The target is a PadR family transcriptional regulator from Armatimonadota, and the binder is an 88-residue minibinder.

Target sequence: MIRYLRACCIVRERDNEMAFRSDLDAVLLGALADGPLHGYAIVKSLQKNSNGLLRLGEGQLYPALHKLEQVGFVTATWDQQEGKPSRRIYRLTQAGRDELERQRTTWLKFVKSINSVLKTQ

Starting binder: MSEAARRLLRKLERILRGRFPGKEPDPDEVLLRIADEIARDPESRRAWRSLSREERREIARRLLRSQGLPEEFVEEFEEYLDELEEED

In silico complex, binder last:
């Protein structure tokens, strides 16, 4: 998995932050799978579901969300409730749901291969 | 507030100045930007860790007000930063 992603992008090999952005795209799609979330909720969900391993800041989260919006996988709307400030709510588009499923399938196939190797050791 | 708290507040206010133009910025983005600075800068991180909970709440309250955001987000702000501190 990691070597496959690195082989697909020379810039990613020169810049570890770029490689994290690629993995981050799939992770963000997964965070939105169960429904729309505002930015803080995305960060909390990833942190909880990864047992603290995925800790995103503003500088990582919002560029990735904007990229996903640009490619059409995510949309954002302003959620306005009376007496509360507007919050930006992110959700998957149908294209985003389709991409998430491709990412899940590819990941499961890769993990099965790695598990076979690691379990023989 | 202590002098360390006042110094940190001024720094964070400066970082937010002009960053979120418009009348109502997204409070989630503001919160995460502040958390980024505290986590990124060793001096800010040490100052934050040295503050009492009440001092942290007062800083959060003033930062939210500077952005035109209501006090209701102070509790959510504090919860997020406490979780980050515990996990570091």
């Amino acid at each position: 998995m990691i070597r496959y992603l690195r082989a697909c992008c020379i810039v990613r090999e020169r810049d570890n932050e770029m490689a994290f952005r690629s993995d981050l795209d799939a992770v963000l799609l997964g965070a939105l799978a169960d429904g729309p979330l505002h930015g803080y909720a995305i960060v909390k969900s990833l942190q909880k579901n990864s047992n603290g391993l995925l800790r995103l800041g503003e500088g990582q989260l919002y560029p990735a969300l904007h990229k996903l919006e640009q490619v059409g996988f995510v949309t954002a709307t302003w959620d306005q409730q009376e007496g509360k400030p507007s919050r930006r709510i992110y959700r998957l588009t149908q294209a985003g749901r389709d991409e998430l499923e491709r990412q899940r399938t590819t990941w499961l196939k890769f993990v099965k291969s790695i598990n076979s190797v690691l379990k023989t050791q | 507030m202590s002098e360390a708290a006042r110094r940190l507040l001024r720094k964070l206010e400066r970082i937010l100045r002009g960053r979120f133009p418009g009348k109502e910025p997204d409070p989630d983005e503001v919160l995460l930007r502040i958390a980024d600075e505290i986590a990124r800068d060793p001096e800010s991180r040490r100052a934050w860790r040295s503050l009492s909970r009440e001092e942290r709440r007062e800083i959060a309250r003033r930062l939210l007000r500077s952005q035109g955001l209501p006090e209701e987000f102070v509790e959510e702000f504090e919860e997020y930063l406490d979780e980050l501190e515990e996990e570091d």

Every structure and every effect on binding described here is computed, not measured at the bench.

## Round 1: D26S and P70K

Q: Two binder loop residues change at once. D26 packs against the target's W78, and P70 packs against the target's P85. What happens when D26 becomes serine and P70 becomes lysine?

A: The pair is predicted to diminish binding, by a large margin, so the starting design stays the best so far. The model no longer settles on a trustworthy placement, so no new contacts can be read. One plausible factor is that serine lacks aspartate's negative charge, which sits near the target's R87 and R88. Still, the two mutations are not separated.

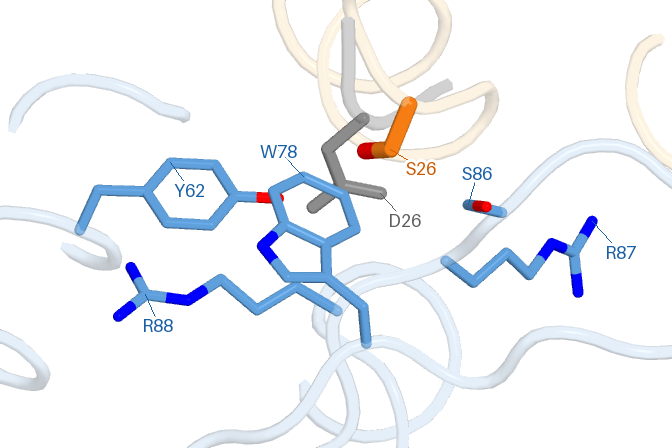
D26S in close-up, old side chain gray, new one orange, with the target's Y62, W78, S86, R87 and R88 in blue. Only one of the repeated predictions is pictured each time, with dashes for its possible hydrogen bonds; the description keeps to bonds found in a majority of the models.

## Round 2: P27S and L32I

Q: Both residues lie on binder helix 2. P27 packs on the target's R87; L32 packs on V43, E58 and Y62. Serine replaces the first and isoleucine the second. Does the design gain or lose?

A: It ranks lower than the starting design, which is kept. S27 only grazes P85, S86 and R87, while I32 keeps its old neighbors and adds G39, Y40 and G57. Binder L31 loses its packing on Y40. The weaker hold at position 27 may matter, since serine is small and polar, but the contacts give no clear verdict on either mutation.

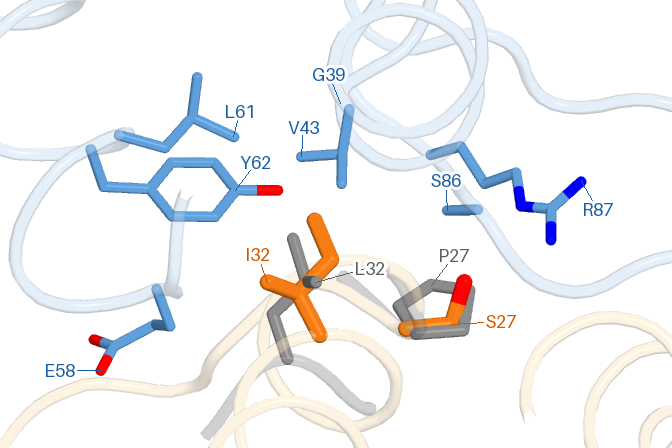
L32I and P27S, with G39, V43, E58, L61, Y62, S86 and R87 of the target.

## Round 3: R40E and F73L

Q: R40, on binder helix 2, has no steady contact with the target. F73, on helix 5, packs on the target's P85 and R87. What do glutamate at 40 and leucine at 73 do together?

A: This version is superior by the score and becomes the best design so far, carrying both mutations forward. E40 still touches nothing steadily, and L73 keeps P85 but lets go of R87. Elsewhere, binder E29 no longer sits close to the like-charged E58, which may ease some repulsion. Neither mutation can claim the gain alone.

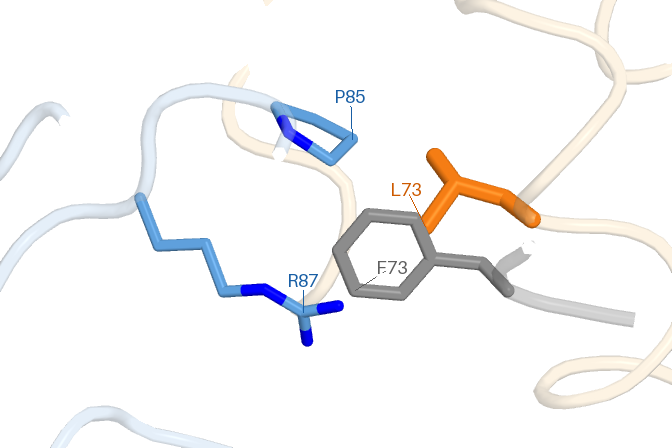
F73L beside the target's P85 and R87.

## Round 4: D26I and D36E

Q: D26 packs on W78. D36, on binder helix 2, packs on the target's G57 and E58, and its side chain hydrogen-bonds to the backbone of E58 and G59, despite the like charge of E58 nearby. What follows from isoleucine at 26 and glutamate at 36?

A: The double mutant ranks far lower, and the round 3 design is retained. Its placement is too uncertain to yield contacts. Isoleucine removes a charge and glutamate adds length, so either could plausibly hurt; the round cannot say which does.

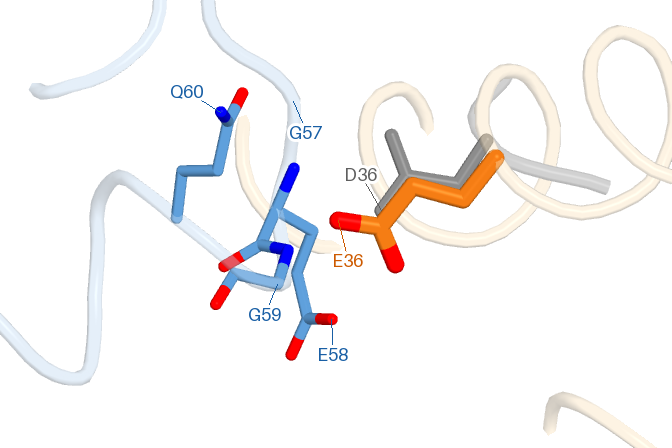
D36E, the variant laid onto the earlier design's pose, near the target's G57, E58, G59 and Q60.

## Round 5: D26S and P27A

Q: D26S returns, now beside P27A. D26 packs on W78, and P27 packs on the target's P85 and R87. How does this neighboring pair fare?

A: Binding is predicted to diminish greatly, and the best design so far is unchanged. Again the model finds no dependable pose. Both replacements are small, and the serine is uncharged, so a weaker grip on this part of the target is a reasonable guess, though the shares of the two remain unknown.

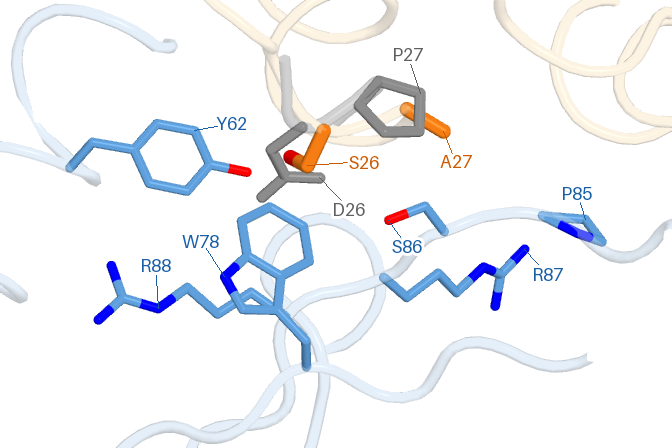
D26S and P27A, with Y62, W78, P85, S86, R87 and R88 of the target.

## Round 6: F77Y

Q: F77 sits on binder helix 5 without a steady contact to the target. Tyrosine keeps the aromatic ring and adds a hydroxyl. Does that change anything?

A: Yes: the mutation is predicted to boost binding, and F77Y joins the best design so far. Y77 now packs on the target's Y40 and hydrogen-bonds to R87. D26 also reaches R87 and the backbone of R88, and binder R33 forms a salt bridge with E58. Since this mutation stands alone, the gain is its own, probably because the added polar group suits a site with both an aromatic ring and an arginine.

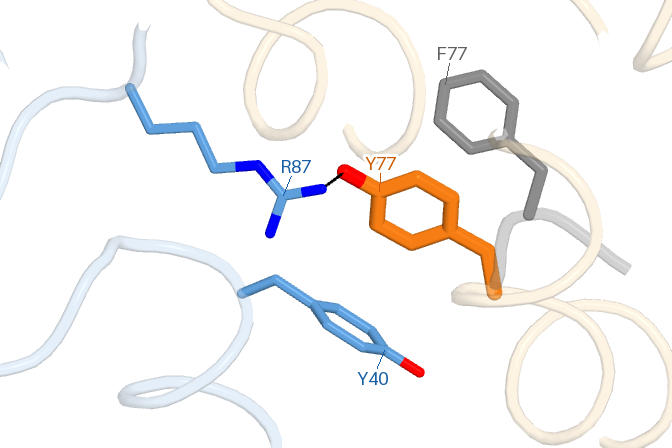
F77Y, the old binder laid onto the new pose, with the target's Y40 and R87.

## Round 7: P27Y and E40D

Q: P27 packs on P85 and R87, while E40 has no steady target contact. What if the proline becomes a large tyrosine and the glutamate a shorter aspartate?

A: The result is far inferior by the score, so neither mutation is kept. Curiously, Y27 touches more than the proline did: P85, S86 and R87, with a hydrogen bond to R87. D40 still touches nothing steadily. The contacts don't explain the drop, a reminder that a longer contact list need not mean a better predicted binder.

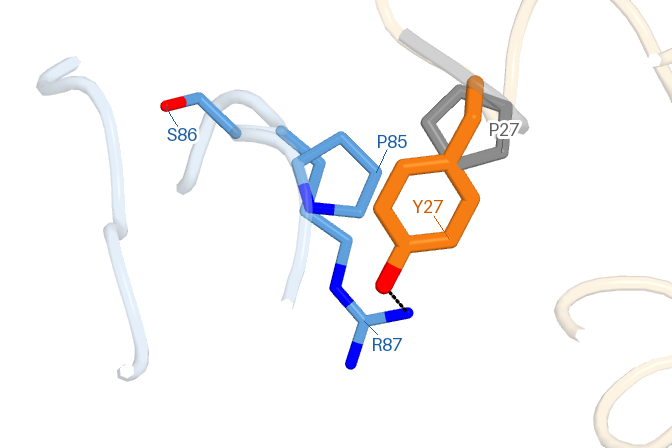
P27Y next to P85, S86 and R87 of the target.

## Round 8: P70K and Y77L

Q: P70 packs on P85 from a binder loop, and Y77 packs on Y40 and hydrogen-bonds to R87. Lysine and leucine take their places. What becomes of these contacts?

A: They vanish, and the design ranks far lower; the best so far stands. The whole pose shifts, and neither K70 nor L77 holds a steady target contact. Leucine has neither the aromatic ring nor the hydroxyl of tyrosine, which likely contributes, but P70K may share the blame.

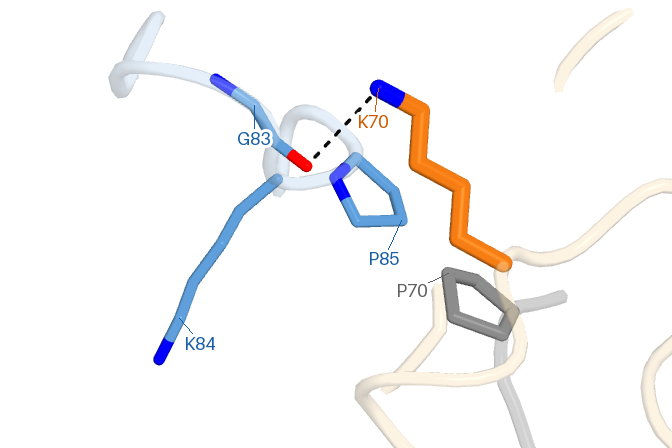
P70K, with the target's G83, K84 and P85.

## Round 9: E29A

Q: E29, on binder helix 2, packs on the target's Y62 but sits close to the like-charged E58. Alanine removes the charge and most of the side chain. Which effect wins?

A: Neither, it seems: the score is about level, and E29 stays. A29 still packs on Y62, and its backbone hydrogen-bonds to Y62. Losing side-chain bulk and losing a like charge may roughly cancel.

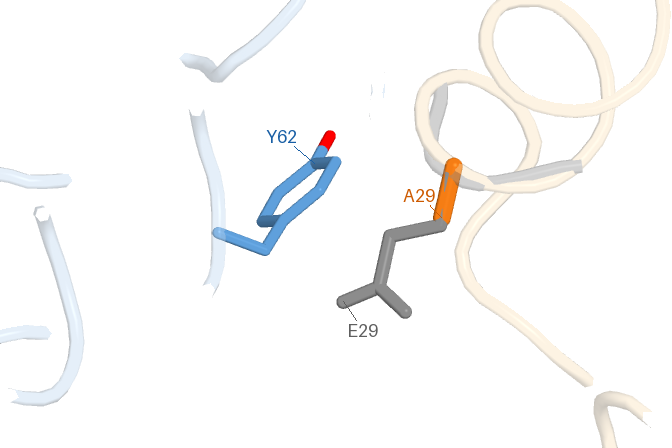
E29A beside Y62 of the target.

## Round 10: D28E and E83A

Q: D28, on binder helix 2, packs on H38 and Y40, hydrogen-bonds to H38 and to the backbone of G39 and Y40, and forms a salt bridge with R87. E83, on helix 5, has a salt bridge with K44 and a hydrogen bond to Q47. What do glutamate at 28 and alanine at 83 bring?

A: A large predicted loss, with no reliable pose, so both mutations are dropped. Alanine cannot supply E83's charge, and glutamate's extra length may not fit where D28 does so much. The two effects remain entangled.

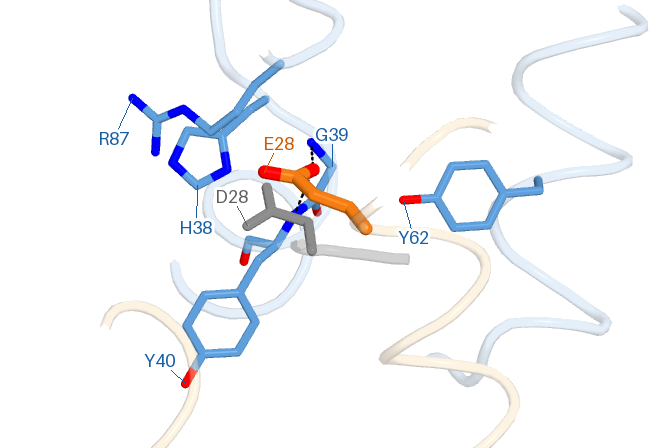
D28E, with H38, G39, Y40, Y62 and R87 of the target.

## Round 11: D28H and L32N

Q: D28 has the same contacts as in the previous round, and L32 packs on V43, E58 and Y62. Now histidine replaces the aspartate and asparagine the leucine. Can the interface absorb both?

A: Not according to the model: the variant ranks far lower, its pose is unsettled, and the best design so far remains. Histidine lacks the negative charge that pairs with R87, and asparagine is more polar than leucine. Either change could cost binding.

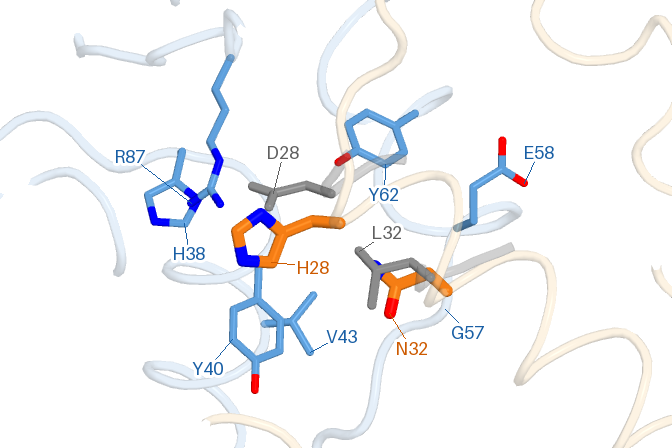
D28H and L32N, the variant laid onto the earlier design's pose, with H38, Y40, V43, G57, E58, Y62 and R87 of the target.

## Round 12: E13A and E85A

Q: E13, on binder helix 1, and E85, on helix 5, have no steady contact with the target. Both become alanine. Should anything move?

A: The score does: the pair is predicted to boost binding and is carried forward as the new best design so far. A13 and A85 still have no steady target contact, so the interface offers no direct explanation, and the gain belongs to the pair.

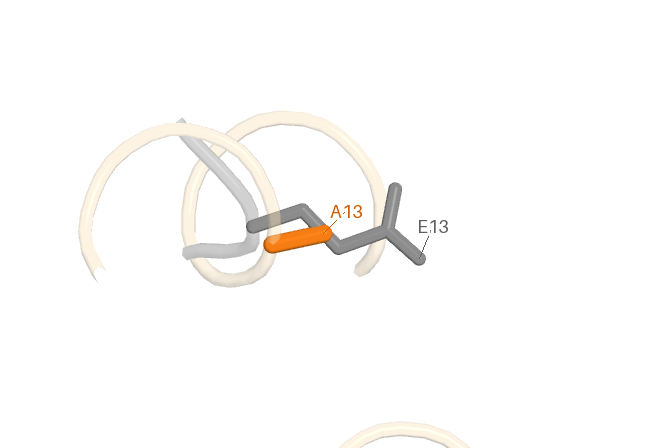
E13A, with no target residue close enough to be drawn.

## Round 13: E29A

Q: The E29 mutation is tried again on the updated design, where E29 packs on Y62 and no longer sits close to E58. Does the new background alter the answer?

A: No, the score is essentially unchanged, and E29 is kept. A29 packs on Y62 and adds a backbone hydrogen bond to it. Apparently this spot asks little of the side chain's charge or size.

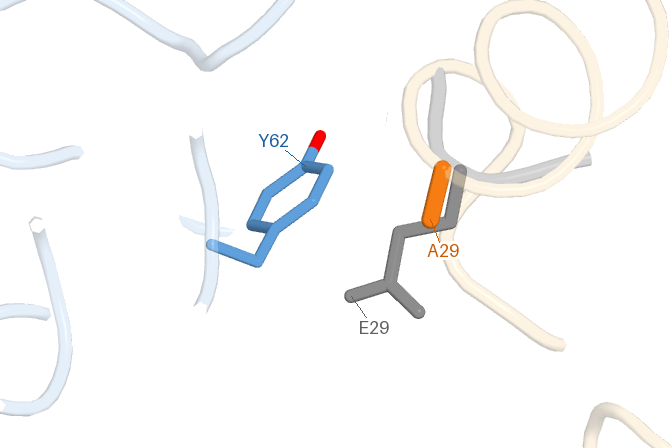
E29A on the updated design, with the target's Y62.

## Round 14: Q67M and L73S

Q: Q67, on binder helix 4, has no steady target contact; L73 packs on P85. What happens with methionine at 67 and serine at 73?

A: The two designs score about equally, and the best so far is not replaced. S73 scarcely reaches P85, and L69 loses its packing there too. Meanwhile, two binder salt bridges appear, R19 with E58 and E87 with R55, which may offset the lost packing.

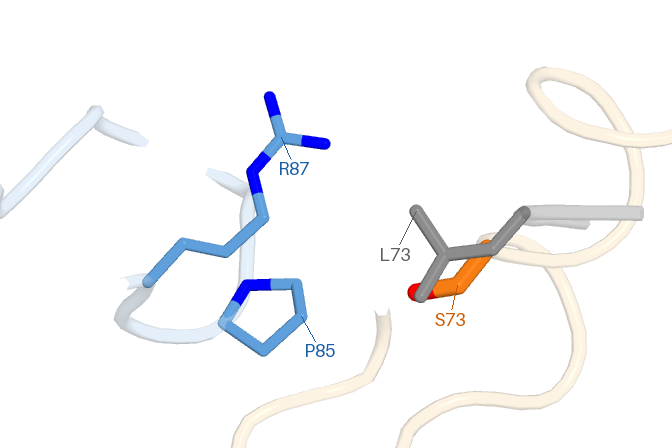
L73S, with P85 and R87 of the target.

## Round 15: E29A and L64F

Q: E29 packs on Y62, while L64, on binder helix 4, has no steady target contact. Does adding a phenylalanine at 64 give E29A a different result?

A: Hardly: the score holds steady, and neither mutation is adopted. A29 still packs on Y62, and F64 touches nothing steadily. R19 pairs with E58, L31 packs on Y40 and Y77 hydrogen-bonds to R87, yet these extra contacts bring no clear gain.

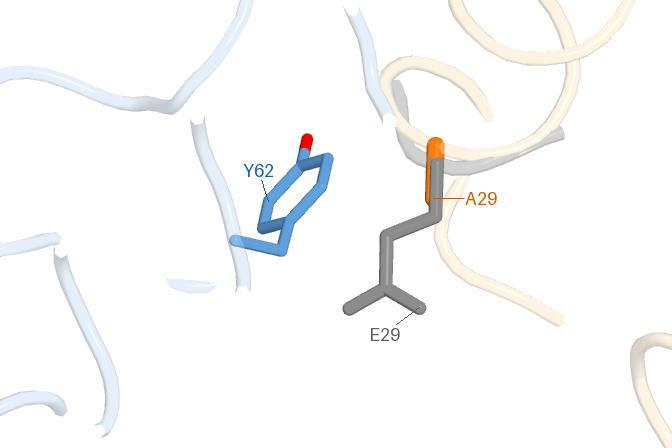
E29A in the double mutant, near the target's Y62.

## Round 16: E75D

Q: E75 is on binder helix 5, without a steady target contact. Aspartate keeps the charge on a shorter side chain. Is that noticeable?

A: Barely, if at all: the score is on a par, and E75 remains. D75 has no steady target contact either. Binder L69 loses its packing on P85, but with no visible penalty.

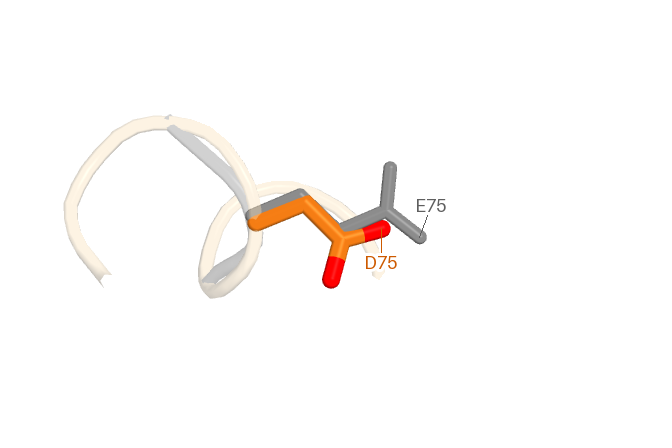
E75D, with no target residue near enough to be drawn.

## Round 17: E76V and Y77H

Q: Two neighbors on binder helix 5 change. E76 forms a salt bridge with R87, and Y77 packs on Y40. What do valine and histidine do here?

A: The design becomes far inferior by the score, and both mutations are rejected. V76 only brushes Y40 and R87, while H77 still packs on Y40. The lost charge pairing with R87 is a likely part of the cause, though Y77H is not cleared.

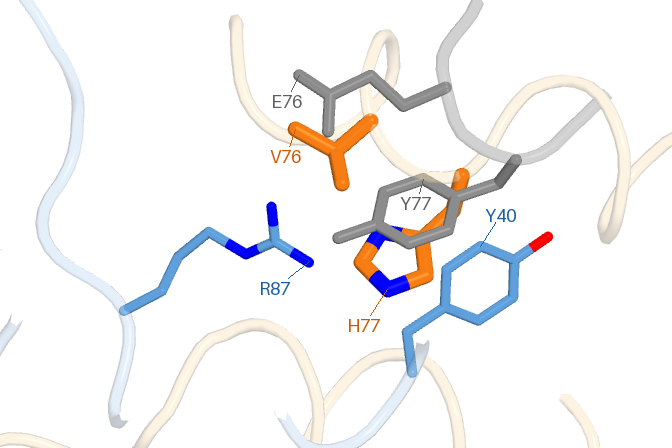
Y77H and E76V, with Y40 and R87 of the target.

## Round 18: P27R and Y80K

Q: P27 packs on P85 and R87 at binder helix 2, and Y80 packs on Y40 from helix 5. Both become basic residues. How does the target receive them?

A: Poorly, in the model: binding is predicted to diminish strongly, and the best design so far stays. R27 packs on P85 and R87 but brings a like charge close to R87. K80 still packs on Y40, without an aromatic ring. Repulsion at R87 is a plausible contributor, not a proven one.

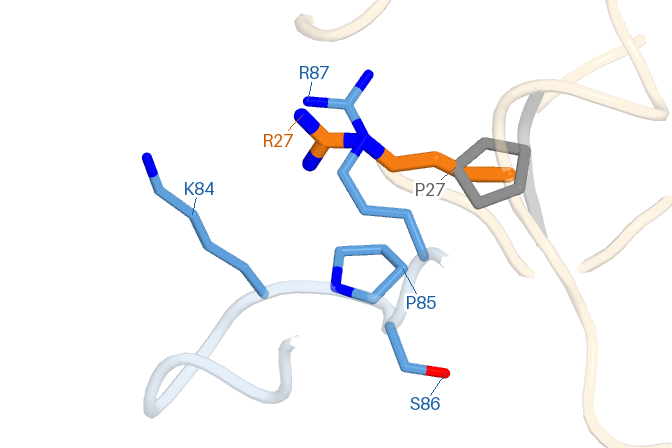
P27R, with K84, P85, S86 and R87 of the target.

## The best design overall

The round 12 design finishes as the best. It carries R40E, F73L, F77Y, E13A and E85A, and it ranks far higher than the starting binder.

Final binder: MSEAARRLLRKLARILRGRFPGKEPDPDEVLLRIADEIAEDPESRRAWRSLSREERREIARRLLRSQGLPEELVEEYEEYLDELAEED

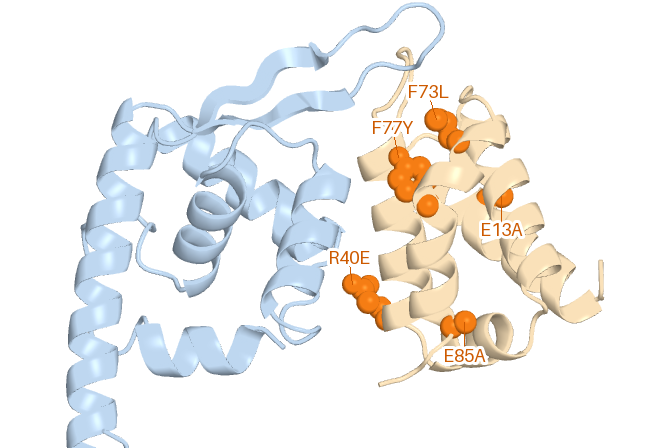
The whole final complex, target pale blue and binder pale orange, with the side chains that differ from the start as orange spheres.

## What this target wants from a binder

The predictions favor acidic side chains facing the target's basic residues: D26 and D28 near R87 and R88, E76 toward R87, and E83 toward K44. Every variant that changes one of these falls far behind, but always with a second mutation, so the individual costs stay open. D36 deserves similar caution, as its only test came paired with D26I.

At position 77, the predictions favor tyrosine over phenylalanine; this is the clearest lesson, because F77Y was tested alone. Leucine and histidine there both appear in much weaker pairs. Y80 also offers an aromatic ring to Y40, and lysine there appears in another weak pair.

Keep proline at 27: serine, alanine, tyrosine and arginine all sit in losing pairs, even when contacts increase. Keep leucine at 32, where it packs on V43, E58 and Y62, and proline at 70, against P85, with the same doubt about partners.

Positions 29 and 73 look more forgiving. Alanine at 29 repeatedly changes little, and serine at 73, tested with Q67M, does too. Residues away from the interface can still shift the score, as E13A with E85A shows.

Above all, avoid placing positive charge near R87, giving up the acidic contacts, or judging a mutation by its number of contacts alone.